# Nanobody design against a Macrococcus SCP domain-containing protein

Target sequence: MNGERTKRGIAPLYYNSNTSVISGTNTRAYEVTRYFSHYRPNGTLFTTAFAPAVRPYVKGENVMRRALRTGEMPTSDARYLAKMMFEQWKQSPDHLQNMLRTSYKRASISVKVAYDAKAKRNYYYAVQIFTTK

Starting nanobody, numbered sequentially along the chain: QVQLVETGGGLVQAGGSLRLSCVASGGTSSISSMGWFRQAPGKERDFVAGIEWSDGESYYQDSVKGRFTISRDNAKNTVYLQMNSLKPEDTAVYYCKADVVTVGLSVVVDDVWGRGTLVTVSS

Folding the sequences together gives this model.
Amino acid sequence: MNGERTKRGIAPLYYNSNTSVISGTNTRAYEVTRYFSHYRPNGTLFTTAFAPAVRPYVKGENVMRRALRTGEMPTSDARYLAKMMFEQWKQSPDHLQNMLRTSYKRASISVKVAYDAKAKRNYYYAVQIFTTK
Amino acid sequence: QVQLVETGGGLVQAGGSLRLSCVASGGTSSISSMGWFRQAPGKERDFVAGIEWSDGESYYQDSVKGRFTISRDNAKNTVYLQMNSLKPEDTAVYYCKADVVTVGLSVVVDDVWGRGTLVTVSS
């Protein structure tokens, strides 16, 4: 992510260590495993998953899912997951433009694995949250 | 494009009250929330209060809780800030902000700002 920003002269993003941002990001990752949308299952925008104190600074969301191959075991390898997520988002102009917005200062990321009974496959689900603080 | 116009600023004595209004016009169907920020001289612009457009949930900076009330009139695309028990440290330019949502494969929330209205609280 920061490689694409740096080669364009855009300030790098830092990890957001605020516990309310982390909590909201994890909530979103859980929700997208059941309802793959920028809207929450209750019909409100993703931003309402975040505590009011941080909500004014939550300004963007990227989501993705990717099926595991038949027989592939889920991994918690952070390097693999980061590469998978960013390469997939980078290939999507909308997601890439979101990652490049100059107003963002920090990001938070959560990945969940969930089984899709209809497809009979496990999927990675990832949520990337962008904040201005 | 969404445009915001604030009114209601002015000079008031400590302990007094003031009501700010902000009217939104333009593509207002894209607004997800509205709120108020303030900027005191030499300080950064700080959050004061916000309100969700869909369900009316309001939220406040701790220093204004119990003194300030945000409310909305969706039919008029207007948000209000009732400021009670004003203190000299509440002196600032108050900016209305709208959260304008663009939904595609990703989602972004853009800030649209009003020009601001000055509130001066004298001791």

All structures and outcomes here are computed, and none reflects a measured affinity.

## 1. V108T + V109I

Both changes fall in the binder's CDR3. V108 rests against target N98 and R101, while V109 touches target K59 and pairs with its backbone.

Computed binding goes up, and this becomes the working design. T108 and I109 keep those contacts, and I109 also reaches target F46, though binder S106 loses touch with target H95 and binder V107 with the side of target E61. Threonine may suit its polar neighbors and isoleucine the aromatic ring, but their contributions cannot be separated.

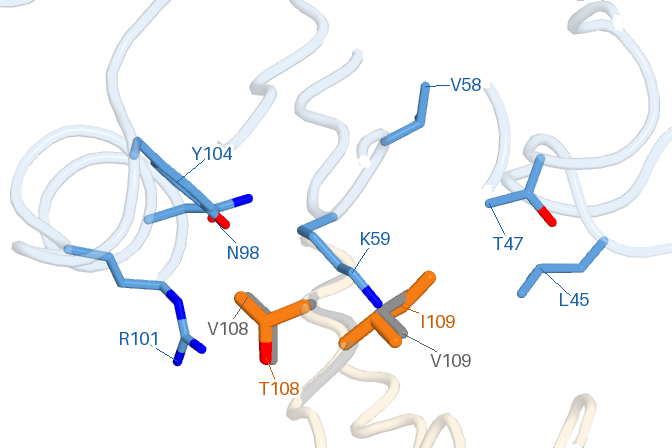
V108T + V109I near target K59, N98 and R101, with old side chains in gray, new ones in orange and target residues in blue. Only one of the repeated predictions is pictured each time, with dashes for its possible hydrogen bonds; a bond that most other predictions lack is treated as absent in the text.

## 2. D99E + S106G

In CDR3, D99 forms a salt bridge with target K59, and S106 lies against target N98.

Predicted binding is reduced, so neither change is kept. The complex cannot be modelled reliably, leaving the new contacts unknown. A longer acid could misplace the charge, and glycine could loosen the loop.

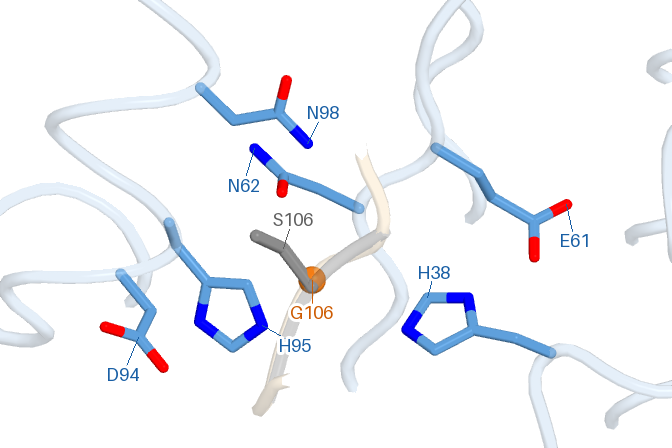
S106G, shown with target D94, H95 and N98.

## 3. T102R

CDR3 residue T102 has no consistent contact with the target.

The step brings a predicted gain, and R102 joins the working design. Arginine forms a salt bridge with D94, on a target helix. Its length and positive charge probably let it reach an acid that threonine could not.

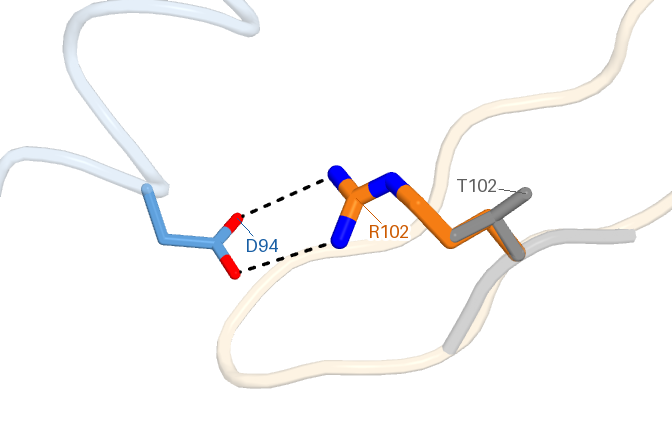
T102R, shown with target D94.

## 4. V107A

V107, in CDR3, sits against target H38 and F46. Its backbone hydrogen-bonds to target N98 and to the backbone of target E61.

The change is computed to be favorable and is carried forward. A107 keeps these contacts and adds a backbone hydrogen bond to target H38, which binder V103 now touches too. A smaller side chain may let the loop settle closer. The salt bridge from binder R102 to target D94 disappears, so it seems dispensable in this arrangement.

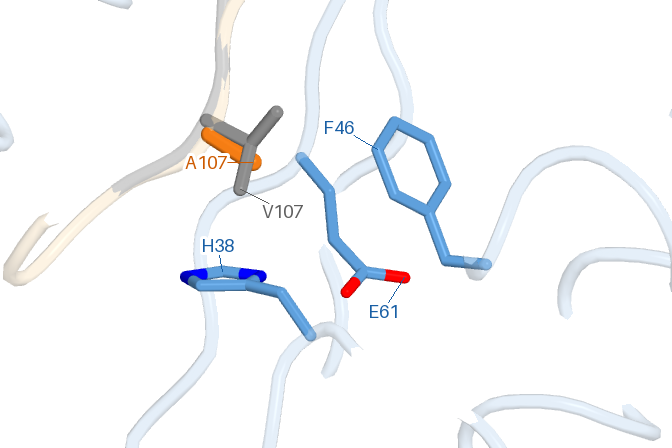
V107A, shown with target H38, F46 and E61.

## 5. Y59W + D99Q

Binder Y59, in CDR2, lies against target P52 and R55. Binder D99 has its salt bridge to target K59.

Computed binding goes down, and the pair is dropped. W59 retains only target P52, while Q99 merely grazes target R55, P56 and K59. Framework residue F47 also loses its contact with target P56. Removing the charge opposite the lysine is a plausible cause, but the bulkier ring could matter as well.

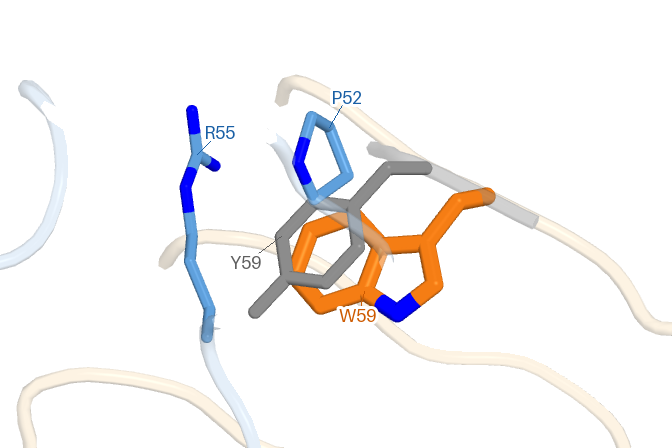
Y59W, shown with target P52 and R55.

## 6. D55E

D55, in the binder's CDR2, only brushes T44 on a target loop.

Predicted binding is essentially unchanged, and the working design keeps D55. The longer glutamate rests against target T44, while a hydrogen bond from binder T108 to target R101 is lost. Extra contact with this threonine appears to be worth little.

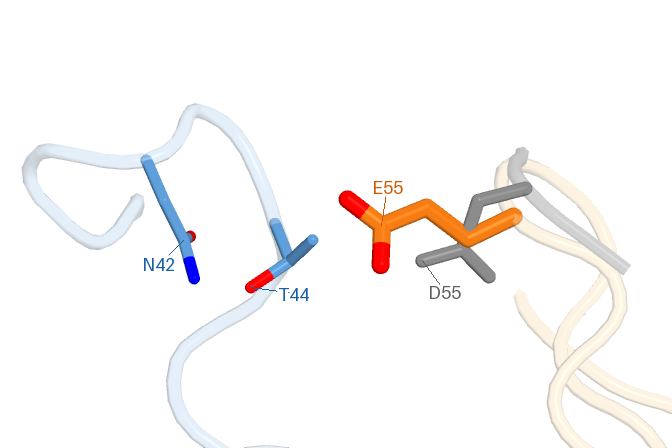
D55E, shown with target N42 and T44.

## 7. S106G

Binder S106 hydrogen-bonds to target D94 through both its backbone and its side chain, and it nestles against target H95 and N98.

The result is a predicted loss, so serine stays. G106 keeps only the backbone bond. Binder L105 picks up contact with target H95, and the bond from binder T108 to target R101 goes. Losing the hydroxyl and gaining flexibility probably weakens the loop's hold, which may also account for step 2.

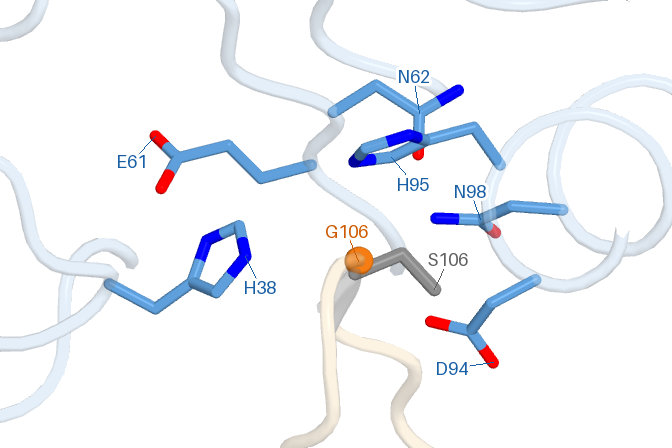
S106G, shown with target D94, H95 and N98.

## 8. E57L + L105F

CDR2 residue E57 makes only glancing contact with target R55. CDR3 residue L105 leans on target D94, and its backbone hydrogen-bonds to target H38, D94 and H95.

Together the changes are computed to be unfavorable, and both are discarded. L57 and F105 make the same contacts as the residues they replace, so the contacts do not explain the result or show which change is responsible.

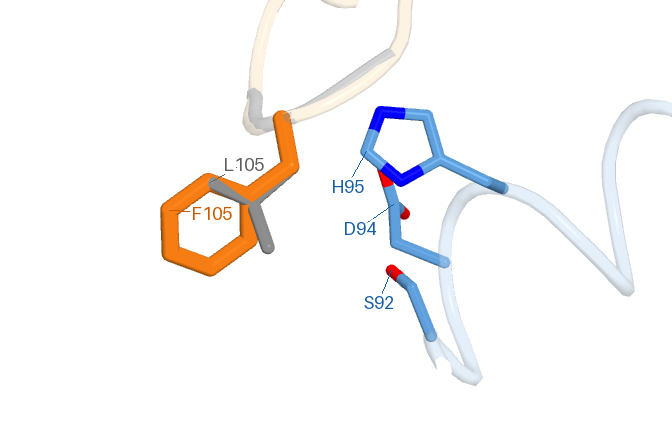
L105F, shown with target S92, D94 and H95.

## 9. S54A

S54, in CDR2, sits just within reach of target T44.

Computed binding holds about level, and the change is not adopted. A54 has no lasting target contact, and the serine hydroxyl seems to contribute little. The bond from binder T108 to target R101 again disappears without a net cost, suggesting that it is marginal.

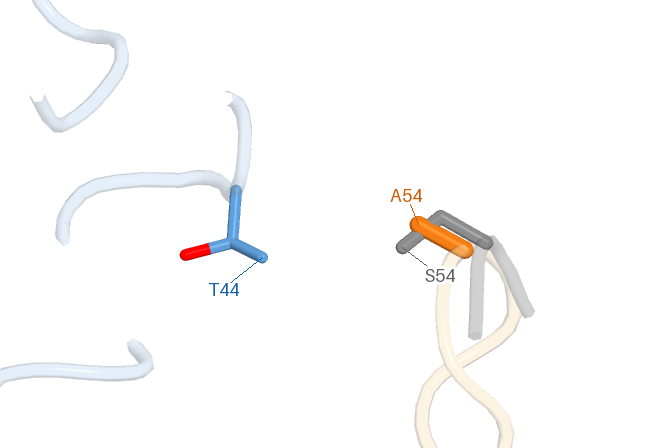
S54A, shown with target T44.

## 10. S106Y

This step returns to binder S106, which hydrogen-bonds to target D94 and touches target H95 and N98.

Predicted binding is reduced, and serine is retained. Y106 lies against target D94 and N98 and finds a hydrogen bond to target Q97, but the bonds to D94 are gone. Binder T108 loses contact with target N98, and both T108 and I109 lose hydrogen bonds to target R101. The ring is probably too large to sit here without shifting the loop.

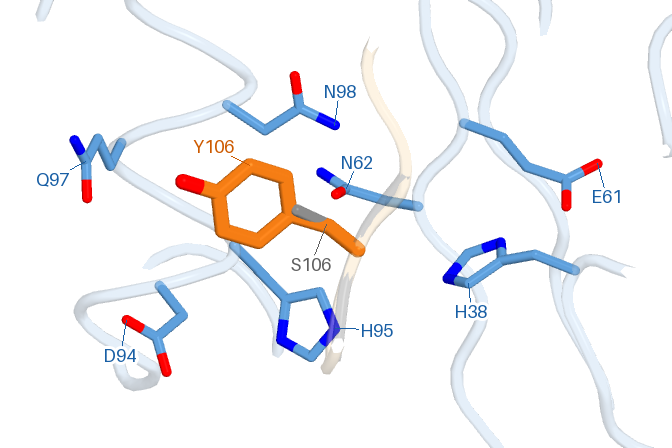
S106Y, shown with target D94, H95, Q97 and N98.

## 11. S106Y + A107N

Binder S106 holds target D94. Its neighbor A107 fits against target H38 and F46, with backbone hydrogen bonds to target H38, E61 and N98.

Computed binding goes down sharply, and the working design stands. No trustworthy binding arrangement emerges. The drop exceeds that of S106Y alone, suggesting that asparagine adds to the harm, at least beside tyrosine. This fits step 4, where a smaller residue is preferred at position 107.

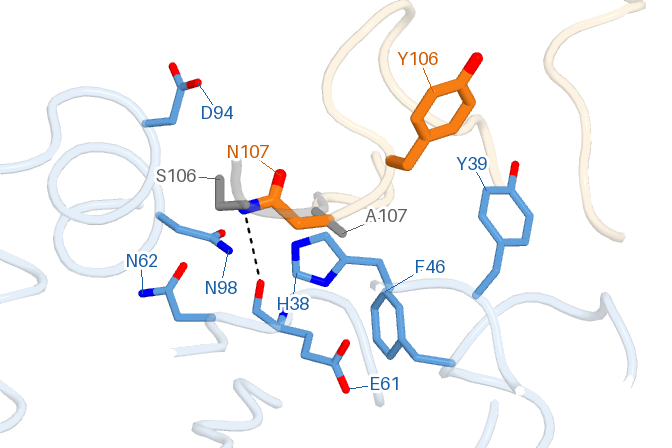
S106Y + A107N, shown with target H38, F46, E61, D94 and N98.

## 12. G104P + S106N

In CDR3, G104 skims target H38 and D94, while S106 hydrogen-bonds to D94 and touches target H95 and N98.

A large predicted loss follows, and neither change is kept. The binder's placement becomes too uncertain to read contacts from. Proline may forbid a backbone shape that glycine allows, and asparagine may crowd the serine's site. Either or both could be at fault.

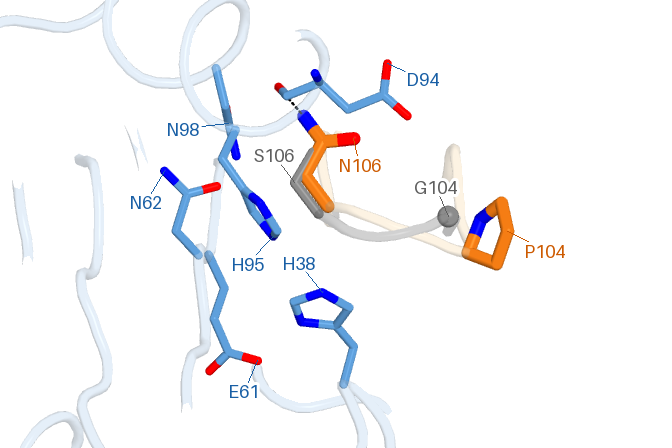
G104P + S106N, shown with target H38, D94, H95 and N98.

## 13. E52Q + S58P

Both positions are in the binder's CDR2. E52 rests on target T48 and forms a salt bridge with target R55, whereas S58 makes no regular target contact.

Predicted binding is improved, and the pair enters the working design. Q52 keeps the T48 contact without the salt bridge, P58 stays off the target, and the bond from binder T108 to target R101 drops out. The contacts do not explain the gain. Proline might stiffen CDR2, or a neutral amide might be easier to bury than an acid, but neither change is tested alone.

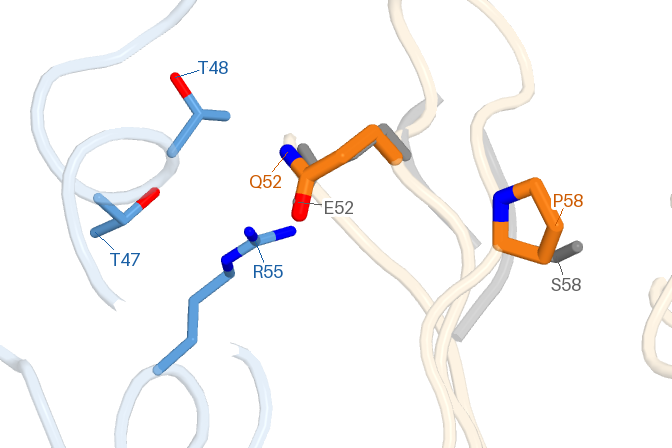
E52Q + S58P, shown with target T47, T48 and R55.

## 14. S32V

S32, in CDR1, lightly touches L45 on a target loop.

The change is computed to be strongly unfavorable, so S32 remains. V32 makes fuller contact with target L45, a seemingly suitable hydrophobic pairing that leaves the loss unexplained. The branched side chain may disturb the binder's own loops.

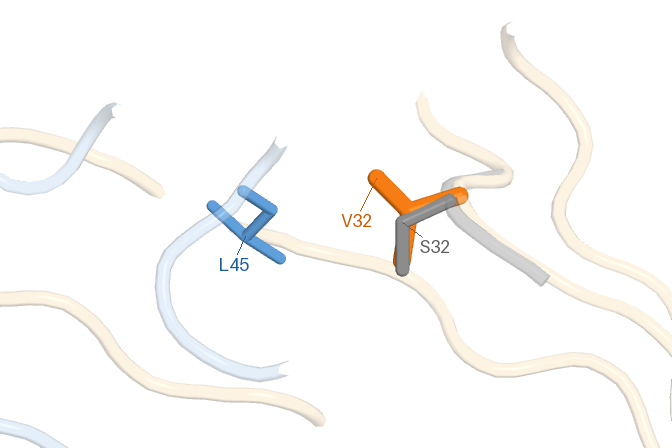
S32V, shown with target L45.

## 15. D55E + G104R

Binder D55 brushes target T44, and binder G104 is in faint contact with target H38 and D94.

Computed binding goes down, and the pair is set aside. E55 has no settled contact, R104 only grazes the same residues as glycine, and binder L105 gains contact with target H95. Since D55E alone is neutral in step 6, G104R is the likelier cause. It forms no salt bridge with target D94, and the loop may need glycine's flexibility, consistent with step 12.

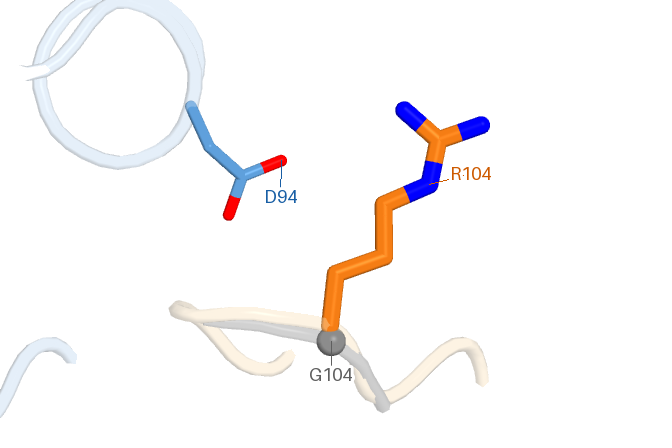
G104R, shown with target D94.

## 16. D55E + D111E

Binder D55 lies at the edge of target T44, and D111, in CDR3, forms a salt bridge with target K59.

Predicted binding is greatly reduced, and both aspartates stay. E55 rests against target T44, while E111 keeps the salt bridge and adds side-chain contact with target K59. The earlier neutral result for D55E points toward D111E. The contacts show no clear defect, although the longer acid may fit the lysine only with strain.

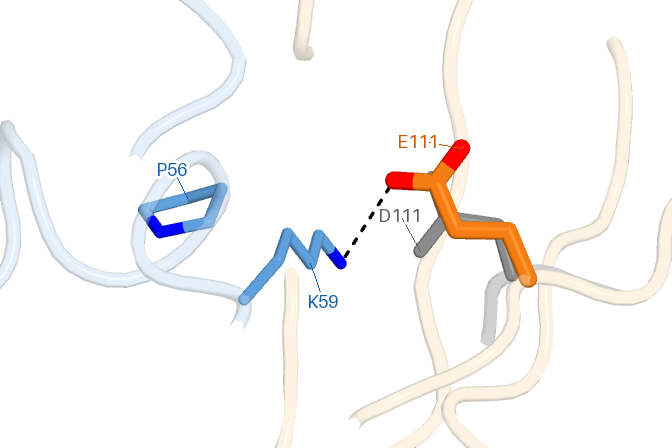
D111E, shown with target P56 and K59.

## The final design

The best design is the working design from step 13, carrying E52Q + S58P + T102R + V107A + V108T + V109I. Its predicted binding is greatly improved over the start, and its interface is modelled with confidence.

Final sequence: QVQLVETGGGLVQAGGSLRLSCVASGGTSSISSMGWFRQAPGKERDFVAGIQWSDGEPYYQDSVKGRFTISRDNAKNTVYLQMNSLKPEDTAVYYCKADVVRVGLSATIDDVWGRGTLVTVSS

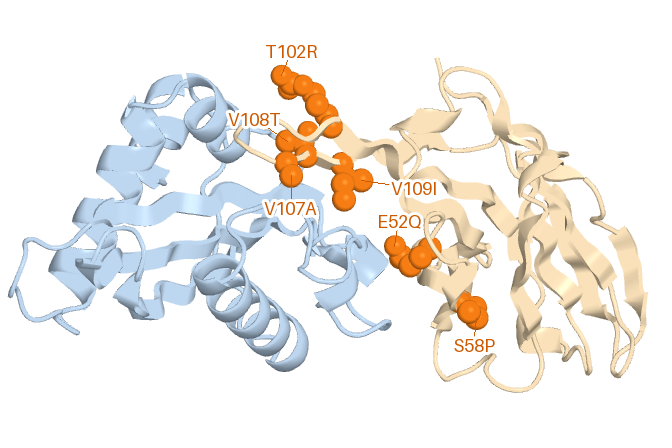
The whole final complex, with the target in pale blue, the binder in pale orange and side chains that differ from the start as orange spheres.

## What this target wants from a binder

The predictions favor an interface carried by CDR3, largely through its backbone. Binder L105 bonds to target H38, D94 and H95, while A107 and I109 pair with the target strand at E61 and K59. Small side chains suit this stretch: glycine at 104, serine at 106 for its hydrogen bond to target D94, and alanine at 107 against target H38 and F46. Threonine at 108 and isoleucine at 109 are favored as a pair.

The preferred design places short acids at binder 99 and 111 opposite target K59, and at 110 opposite target R101. Arginine is favored at 102, although its salt bridge does not persist. Further packing comes from binder V101 on target L45, V103 on target H38 and Y39, F47 on target P56, and Y59 on target P52 and R55. In CDR2, glutamine at 52, against target T48, is favored together with proline at 58, while the changes tried at 54 and 55 matter little.

The predictions argue against glycine or tyrosine at binder 106 and valine at 32. Paired changes also caution against replacing G104, enlarging A107, or altering D99 or D111, even to glutamate. Added contact alone does not reliably signal a predicted gain.